# Fitting a nanobody to the acidic face of HypC

Carboxylates are comfortable in water, and a binder that covers them must replace the interactions they lose. That is the problem posed by this site on HypC, a hydrogenase maturation protein from Rhodobacter, where acidic side chains lie beside hydrophobic ones across a helix, strands and loops.

The target sequence: MCLGVPVQIEALLEGQMAQVTLEGNARKISVAMIEAPALGDYVTVHAGMAWDKLEPEEAQEILAAIELACLPPGAIV

The starting nanobody (VHH): QVQLQESGGGLVQAGGSLRLSCAASGSISDDSYMTWYRQAPGKQREWVATMYNEEVFVYASSVEGRFTLSRDNAKNTVYLQMNSLKPEDTAVYYCNLREPGGSYWGQGTQVTVSS

Here is the predicted structure of the unmutated complex.
């Protein structure tokens, strides 16, 4: 189960909100707790709110490793 | 509230090894991130290695192949085994725990690698 994965900010919205893709679906989350949120930032999310930023290299390595572990069996080359 | 305490730092010659420990004072949730960062004087904090959910281990390119994470769940402790140390590894090493809704930091442990 791939819960708690980092998500990337795809758009900054009014009201300290941001658009992300979560489990394949576009979602709006609050970035009110994040200092200076920007397009492309990776964040941890809980209860519709971003709580912390991750360094880009860290987030990318986690996502690559998690996607391998979470891929459907037929998706692995 | 979770409190983290790092230990195992010290002075070591280049090529040597150290094992850092990060002990948590309470239960650690599933879906947590246990991360090591380091900061050298006058530089920004740098990501070193992360353990996600006990089973996913990722490393910064600068340390991959030399540093290894491990965990002792009975002691709520994460270890960073640092081999083939270089002077460039000299820094204060910090342990970080990210859980849903929270982020916690230790006080840091000094690692000094002499040439």
């Amino acid at each position: 189960m791939c819960l708690g994965v980092p998500v990337q900010i795809e758009a900054l919205l009014e009201g300290q909100m941001a658009q992300v893709t979560l489990e394949g679906n576009a979602r709006k989350i609050s970035v009110a707790m994040i200092e200076a949120p920007a397009l492309g930032d990776y964040v941890t999310v809980h209860a519709g709110m971003a709580w912390d930023k991750l360094e880009p290299e860290e987030a990318q390595e986690i996502l690559a490793a998690i996607e391998l572990a979470c891929l459907p069996p037929g998706a692995i080359v | 509230q979770v409190q983290l305490q790092e230990s195992g730092g010290g002075l070591v010659q280049a090529g040597g090894s150290l094992r850092l420990s990060c002990a948590a004072s309470g239960s650690i949730s599933d879906d947590s991130y246990m991360t090591w960062y380091r900061q050298a004087p006058g530089k920004q904090r740098e990501w070193v290695a992360t353990m996600y959910n006990e089973e996913v281990f990722v490393y910064a390119s600068s340390v991959e192949g030399r540093f290894t994470l491990s965990r002792d769940n009975a002691k709520n402790t994460v270890y960073l085994q640092m081999n083939s140390l270089k002077p460039e590894d000299t820094a204060v090493y910090y342990c970080n725990l990210r859980e849903p809704g929270g982020s916690y930091w230790g006080q840091g442990t000094q690692v000094t690698v002499s040439s």

All structures and binding outcomes here come from computation, and none has been measured. Numbering runs sequentially along each chain and follows no antibody scheme. At each step, a script mutates the running best nanobody.

## The CDR loops over the strands and N-terminus

Step 1 changes tyrosine 52 to leucine, valine 56 to leucine and arginine 98 to histidine. The calculation strongly disfavors the set. In the starting nanobody, Tyr52 of CDR2 hydrogen bonds to the backbone of target Leu3 and rests against target Ile66, while Val56 grazes the helix. Arg98 of CDR3 forms salt bridges with target Asp52 and Glu58. The variant has no reliable pose, and the blame cannot be divided among its mutations.

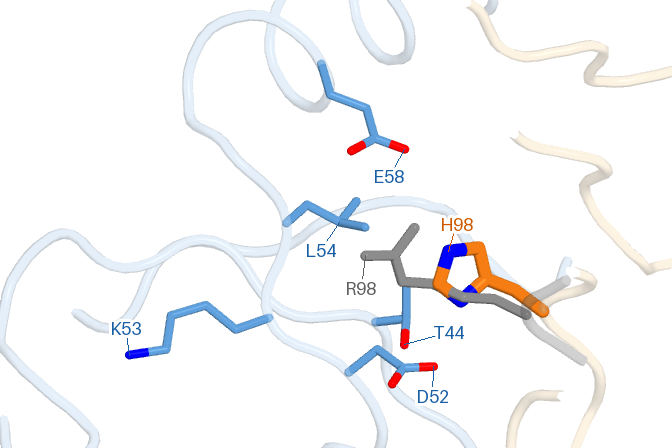
Arginine 98 to histidine, with the old side chain gray, the new one orange, and target residues including Asp52 and Glu58 blue. Dashes in these pictures mark polar contacts in a single prediction; the text counts only contacts that most of the models share.

Step 2 turns aspartate 31 to isoleucine in CDR1. Predicted affinity is about the same. Either side chain touches target Leu3. Elsewhere, the nanobody gains packing on target Trp51 but loses the hydrogen bond from its Tyr37 to target Glu58, among other exchanges that may cancel out. The starting design stays.

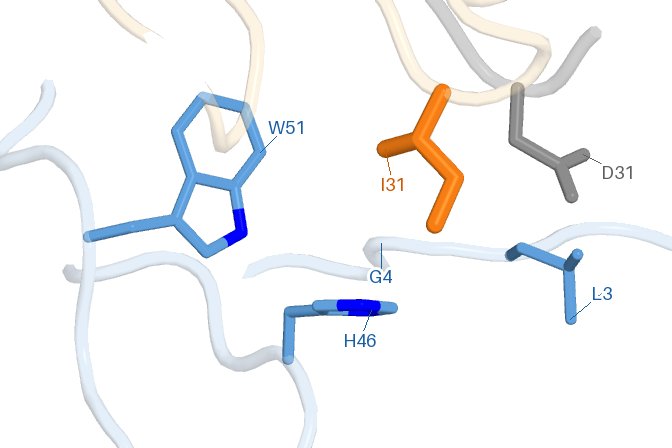
Aspartate 31 to isoleucine, with target Leu3, Gly4, His46 and Trp51.

Step 3 combines tyrosine 52 to lysine, arginine 98 to tyrosine and glycine 101 to tyrosine. It underperforms badly in silico and cannot be placed with confidence. Gly101 only brushes target Trp51, so removing the ring at 52 or the charge at 98 seems a likelier cause, though added bulk at 101 could contribute.

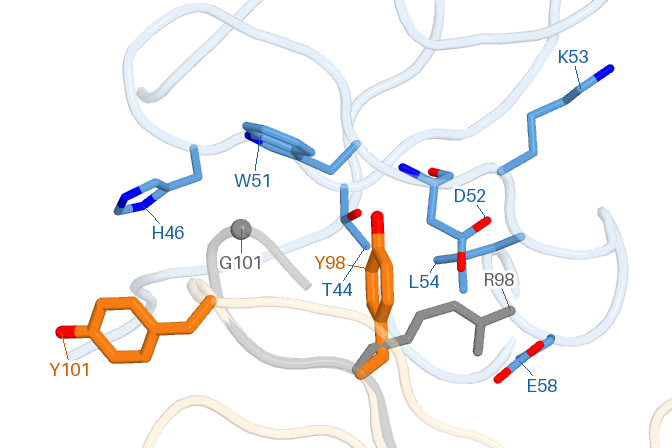
Arginine 98 to tyrosine and glycine 101 to tyrosine, overlaid on the earlier pose by target Trp51, Asp52 and Glu58.

Step 4 brings tyrosine 33 to leucine, tyrosine 52 to isoleucine and proline 100 to glutamine. Predicted affinity is far lower. Tyr33 in CDR1 ordinarily hydrogen bonds to the backbone of target Gly4 and lies against the target's Pro6, Thr44 and Ile62, while Pro100 meets target His46. No dependable pose emerges, but aliphatic side chains cannot reproduce the tyrosines' hydrogen bonds.

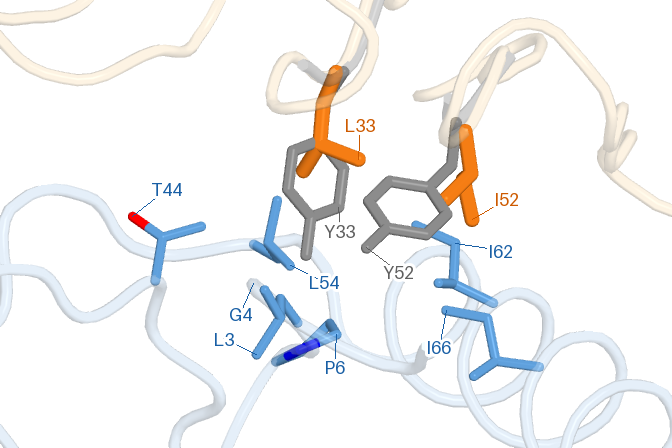
Tyrosine 33 to leucine and tyrosine 52 to isoleucine, overlaid on the earlier pose by target Leu3, Gly4 and Ile62.

Step 5 changes tyrosine 33 to phenylalanine, tyrosine 59 to serine and arginine 98 to glutamate. This is predicted to destabilize the complex severely, and its geometry is uncertain. Tyr59 hardly reaches target Glu61. More suspicious are the missing hydroxyl at 33 and the negative charge at 98, which would face the target's carboxylates.

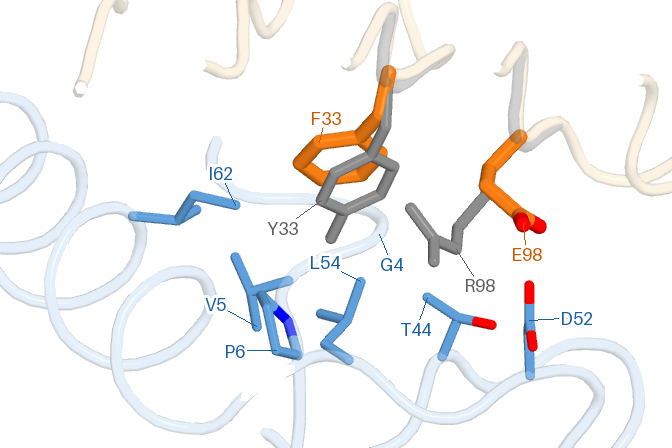
Tyrosine 33 to phenylalanine and arginine 98 to glutamate, overlaid on the earlier pose by target Gly4, Thr44 and Asp52.

Step 6, glycine 101 to arginine, is predicted to be tolerated, with no real gain. The new CDR3 side chain lies against target His46 and Trp51, where glycine made little contact. The cost of ordering a flexible arginine may offset that packing, and the mutation is not kept.

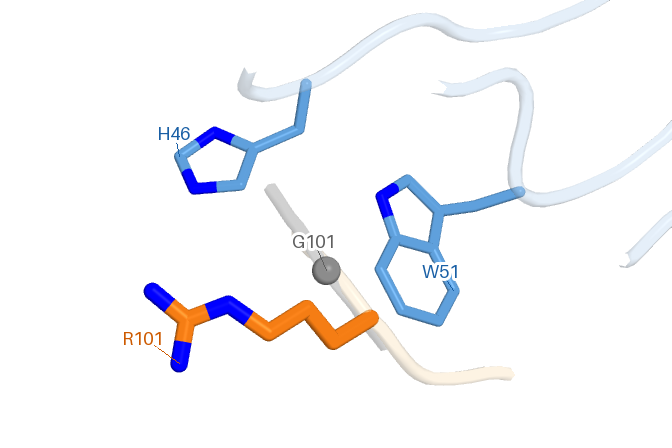
Glycine 101 to arginine, with target His46 and Trp51.

Step 7 takes arginine 98 to glutamine, and predicted affinity is lower. Glutamine can donate hydrogen bonds but cannot form salt bridges with target Asp52 and Glu58. Although the variant lacks a trustworthy pose, this single mutation shows that Arg98 matters to the prediction, probably through its charge and reach.

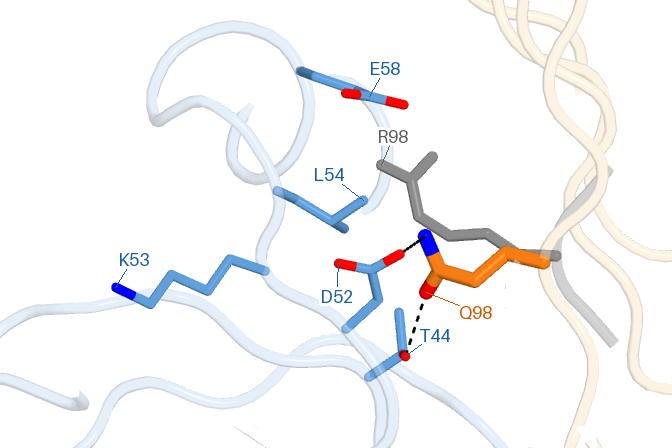
Arginine 98 to glutamine, with target Asp52, Lys53, Leu54 and Glu58.

Step 8 introduces tyrosine 33 to histidine, tyrosine 52 to asparagine and proline 100 to valine. Together they are predicted to be very damaging, and no clear binding mode remains. Histidine and asparagine can hydrogen bond, but may be too short to reach the target backbone while covering the surface the tyrosines did. The lost proline could also matter.

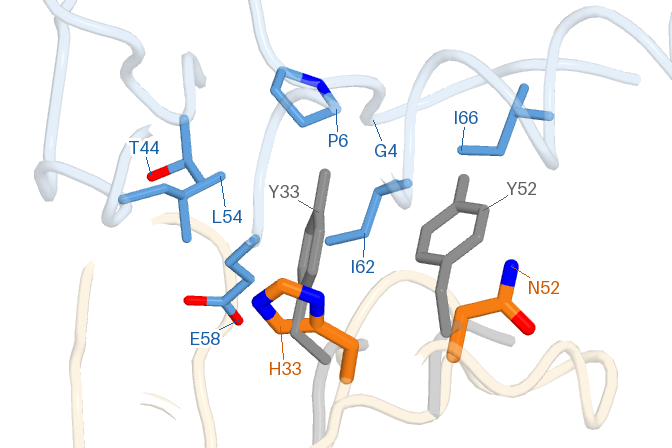
Tyrosine 33 to histidine and tyrosine 52 to asparagine, overlaid on the earlier pose by target Gly4, Ile62 and Ile66.

## Around the target's Asp52 and Glu58

Step 9 changes threonine 35 to histidine at the end of CDR1. It is strongly disfavored by the calculation. Thr35 hydrogen bonds to target Glu58, and a rigid, mostly neutral ring may fit that space poorly. Without a reliable pose, that remains an inference.

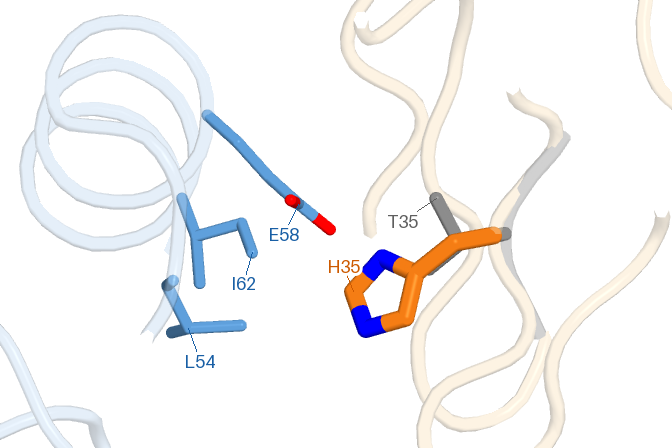
Threonine 35 to histidine, overlaid on the earlier pose by target Leu54, Glu58 and Ile62.

Step 10 joins tyrosine 33 to phenylalanine, arginine 98 to tyrosine and glycine 101 to phenylalanine. Predicted affinity is much lower, with no settled placement. The extra aromatic surface apparently cannot make up for losing the hydrogen bond to target Gly4 and the salt bridges to target Asp52 and Glu58.

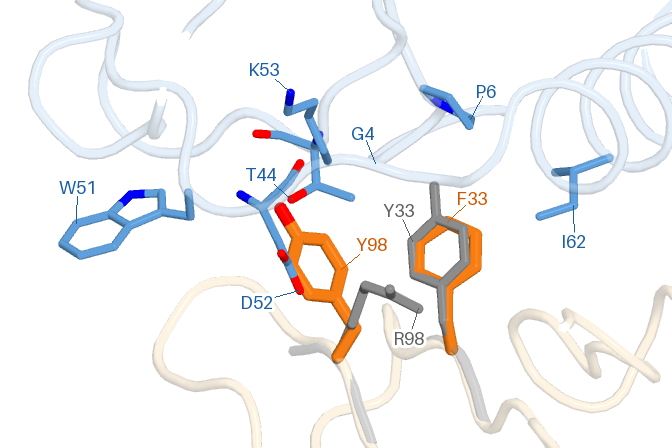
Arginine 98 to tyrosine and tyrosine 33 to phenylalanine, overlaid on the earlier pose by target Gly4, Trp51 and Asp52.

Step 11 alters CDR2 with asparagine 53 to serine, valine 56 to isoleucine and valine 58 to proline. The variant underperforms by a wide margin in silico. Asn53 has no steady partner and Val56 is peripheral, but Val58 sits against target Glu61 and Ile62. Proline removes a backbone NH and might distort this segment, although the modelled complex is too uncertain to tell.

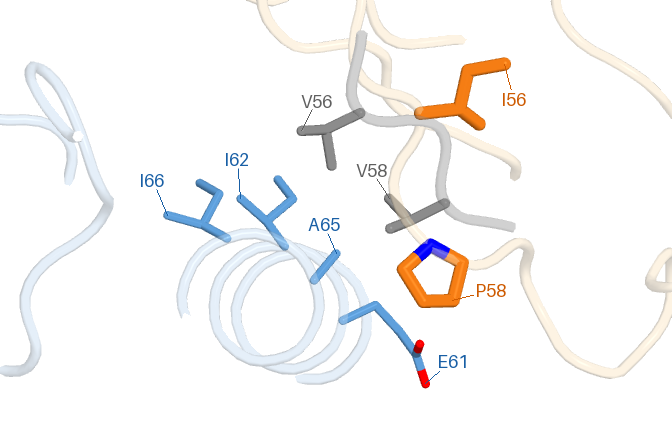
Valine 58 to proline and valine 56 to isoleucine, overlaid on the earlier pose by target Glu61, Ile62, Ala65 and Ile66.

Step 12 changes threonine 35 to arginine. It is predicted to stabilize the complex and becomes the running best. Where threonine hydrogen bonded to target Glu58, arginine forms salt bridges with both that residue and target Asp52. Its flexible chain and charged tip plausibly manage what histidine could not. The pose also shifts: Tyr33 leaves the target's Gly4, Pro6 and Ile62, hydrogen bonds to target Thr44 and Asp52, and leans on target Trp51.

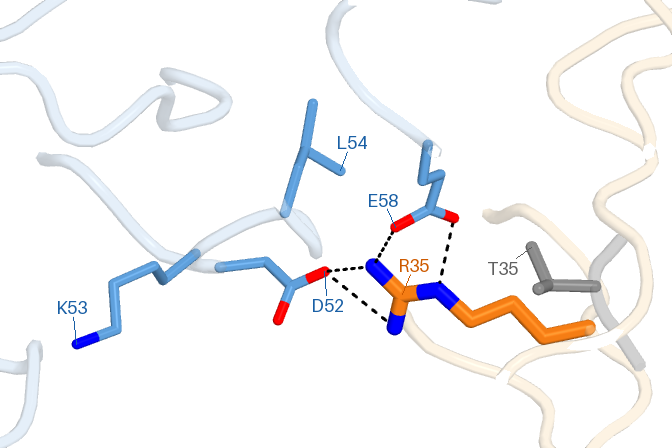
Threonine 35 to arginine, with target Asp52, Lys53, Leu54 and Glu58.

Step 13 applies arginine 35 to tyrosine, valine 58 to leucine and glutamate 99 to isoleucine. The calculation heavily disfavors them and finds no convincing pose. Glu99 merely skims target Trp51, so the lost salt bridges at 35 are a more natural suspect. Leucine could also crowd the target helix.

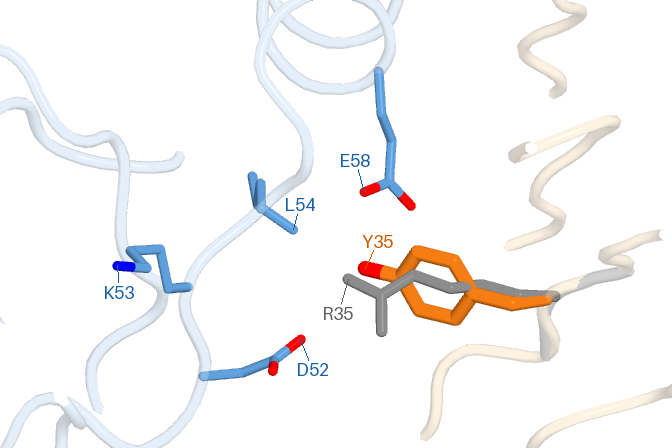
Arginine 35 to tyrosine, overlaid on the earlier pose by target Asp52 and Glu58.

Step 14 makes aspartate 31 to isoleucine, arginine 35 to threonine and glutamate 99 to glutamine. Predicted affinity is lower. Position 31 trades a hydrogen bond to target His46 for packing on the target's Leu3, Gly4, His46 and Trp51, and Gln99 stays marginal. Thr35 again hydrogen bonds to target Glu58, and Tyr33 returns to target Gly4. The added packing seems not to repay the lost salt bridges.

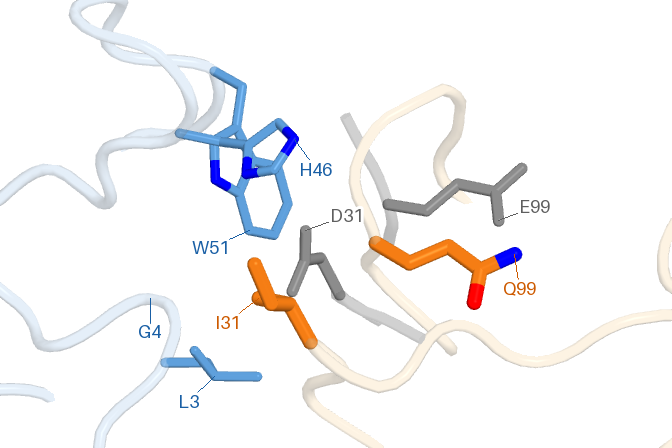
Aspartate 31 to isoleucine and glutamate 99 to glutamine, with target Leu3, Gly4, His46 and Trp51.

Step 15 combines tyrosine 33 to phenylalanine, arginine 35 to glutamate and asparagine 53 to aspartate. The result is predicted to be highly damaging, and its pose is unresolved. Phenylalanine lacks the hydroxyl for bonding to target Thr44 and Asp52, and the acidic site probably repels the new carboxylates, especially at 35.

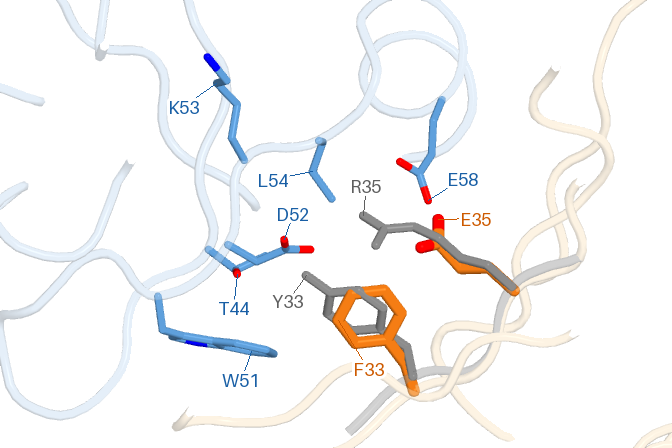
Tyrosine 33 to phenylalanine and arginine 35 to glutamate, overlaid on the earlier pose by target Thr44, Asp52 and Glu58.

## CDR2 along the target helix

Step 16 changes arginine 35 to histidine, asparagine 53 to leucine and valine 56 to leucine. Predicted affinity falls sharply. In the running best, Val56 rests on target Ile62 and Ala65, while Asn53 still lacks a regular contact. No credible pose shows what the leucines do, and giving up the salt bridges at 35 might be enough to explain the result.

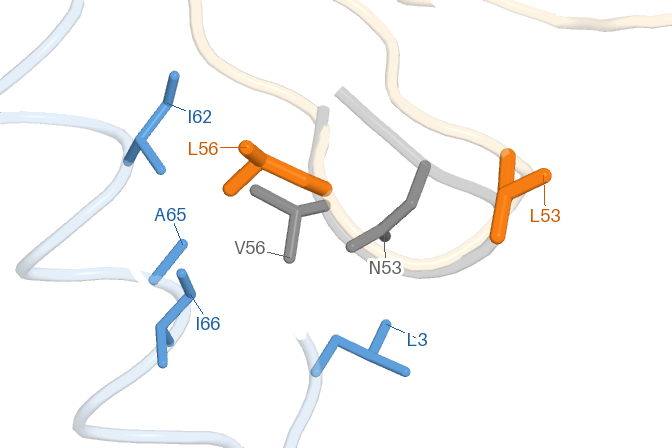
Valine 56 to leucine and asparagine 53 to leucine, overlaid on the earlier pose by target Leu3, Ile62, Ala65 and Ile66.

Step 17 changes aspartate 31 to isoleucine, valine 56 to isoleucine and glutamate 99 to glutamine. The variant outperforms the running best in silico and replaces it. Ile56 sits farther along the helix, on target Ala65 and Ile66. Ile31 packs against target His46 in place of a hydrogen bond, and Gln99 scarcely meets target Trp51. Better hydrophobic fit and less negative charge may both help, but no mutation can be credited alone.

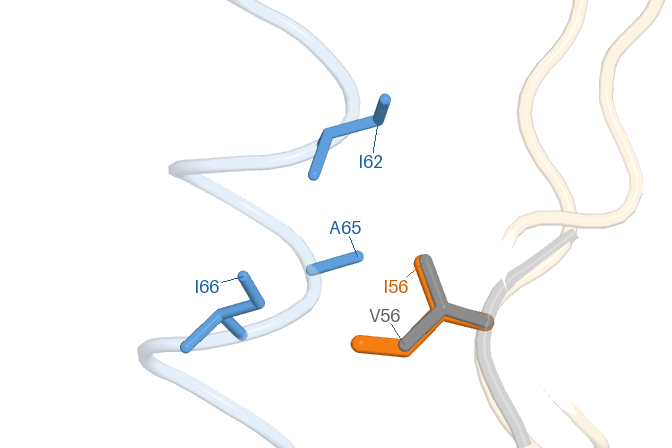
Valine 56 to isoleucine, with target Ile62, Ala65 and Ile66.

Step 18 takes isoleucine 31 to aspartate, arginine 35 to threonine and valine 58 to proline. It is predicted to destabilize the complex greatly, leaving no reliable pose. The mutations remove the salt bridges at 35, restore an acid near target His46 and put proline where valine met target Glu61 and Ile62. The running best is unchanged.

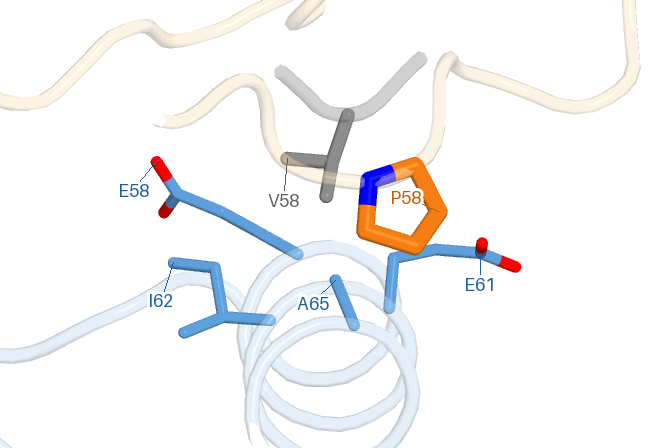
Valine 58 to proline, overlaid on the earlier pose by target Glu58, Glu61, Ile62 and Ala65.

## The whole interface

The overall best design comes from step 17 and carries aspartate 31 to isoleucine, threonine 35 to arginine, valine 56 to isoleucine and glutamate 99 to glutamine. It far outperforms the start in silico, with a moderately confident predicted interface.

Its sequence: QVQLQESGGGLVQAGGSLRLSCAASGSISDISYMRWYRQAPGKQREWVATMYNEEIFVYASSVEGRFTLSRDNAKNTVYLQMNSLKPEDTAVYYCNLRQPGGSYWGQGTQVTVSS

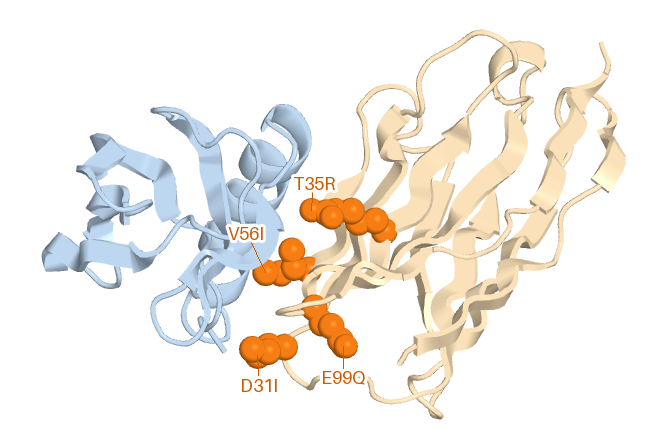
The final complex, with the target pale blue, the nanobody pale orange and side chains that differ from the start as orange spheres.

The predictions favor long, positively charged side chains facing the target's Asp52 and Glu58. Single mutations support arginine at both 35 and 98. In the final model, Arg35 pairs with both acids and Arg98 with target Asp52, while Thr50 and Ser61 hydrogen bond to target Glu58 and Glu57, respectively.

Around that center, they favor tyrosines at 33 and 52, which pack and hydrogen bond at once, though neither is ever mutated alone. Tyr33 serves the target's strands, and Tyr52 ends up against its Gly4, Pro6, Thr44 and Ile62. Nonpolar side chains complete the surface, with Trp47, Ile56 and Val58 along the target helix, and Ile31 and Pro100 at target His46.

The calculations argue against acids or rings at 35 and 98 and, less directly, against replacing the tyrosines or putting proline at 58. Extra contact at the rim, as at 101, brings no predicted gain by itself.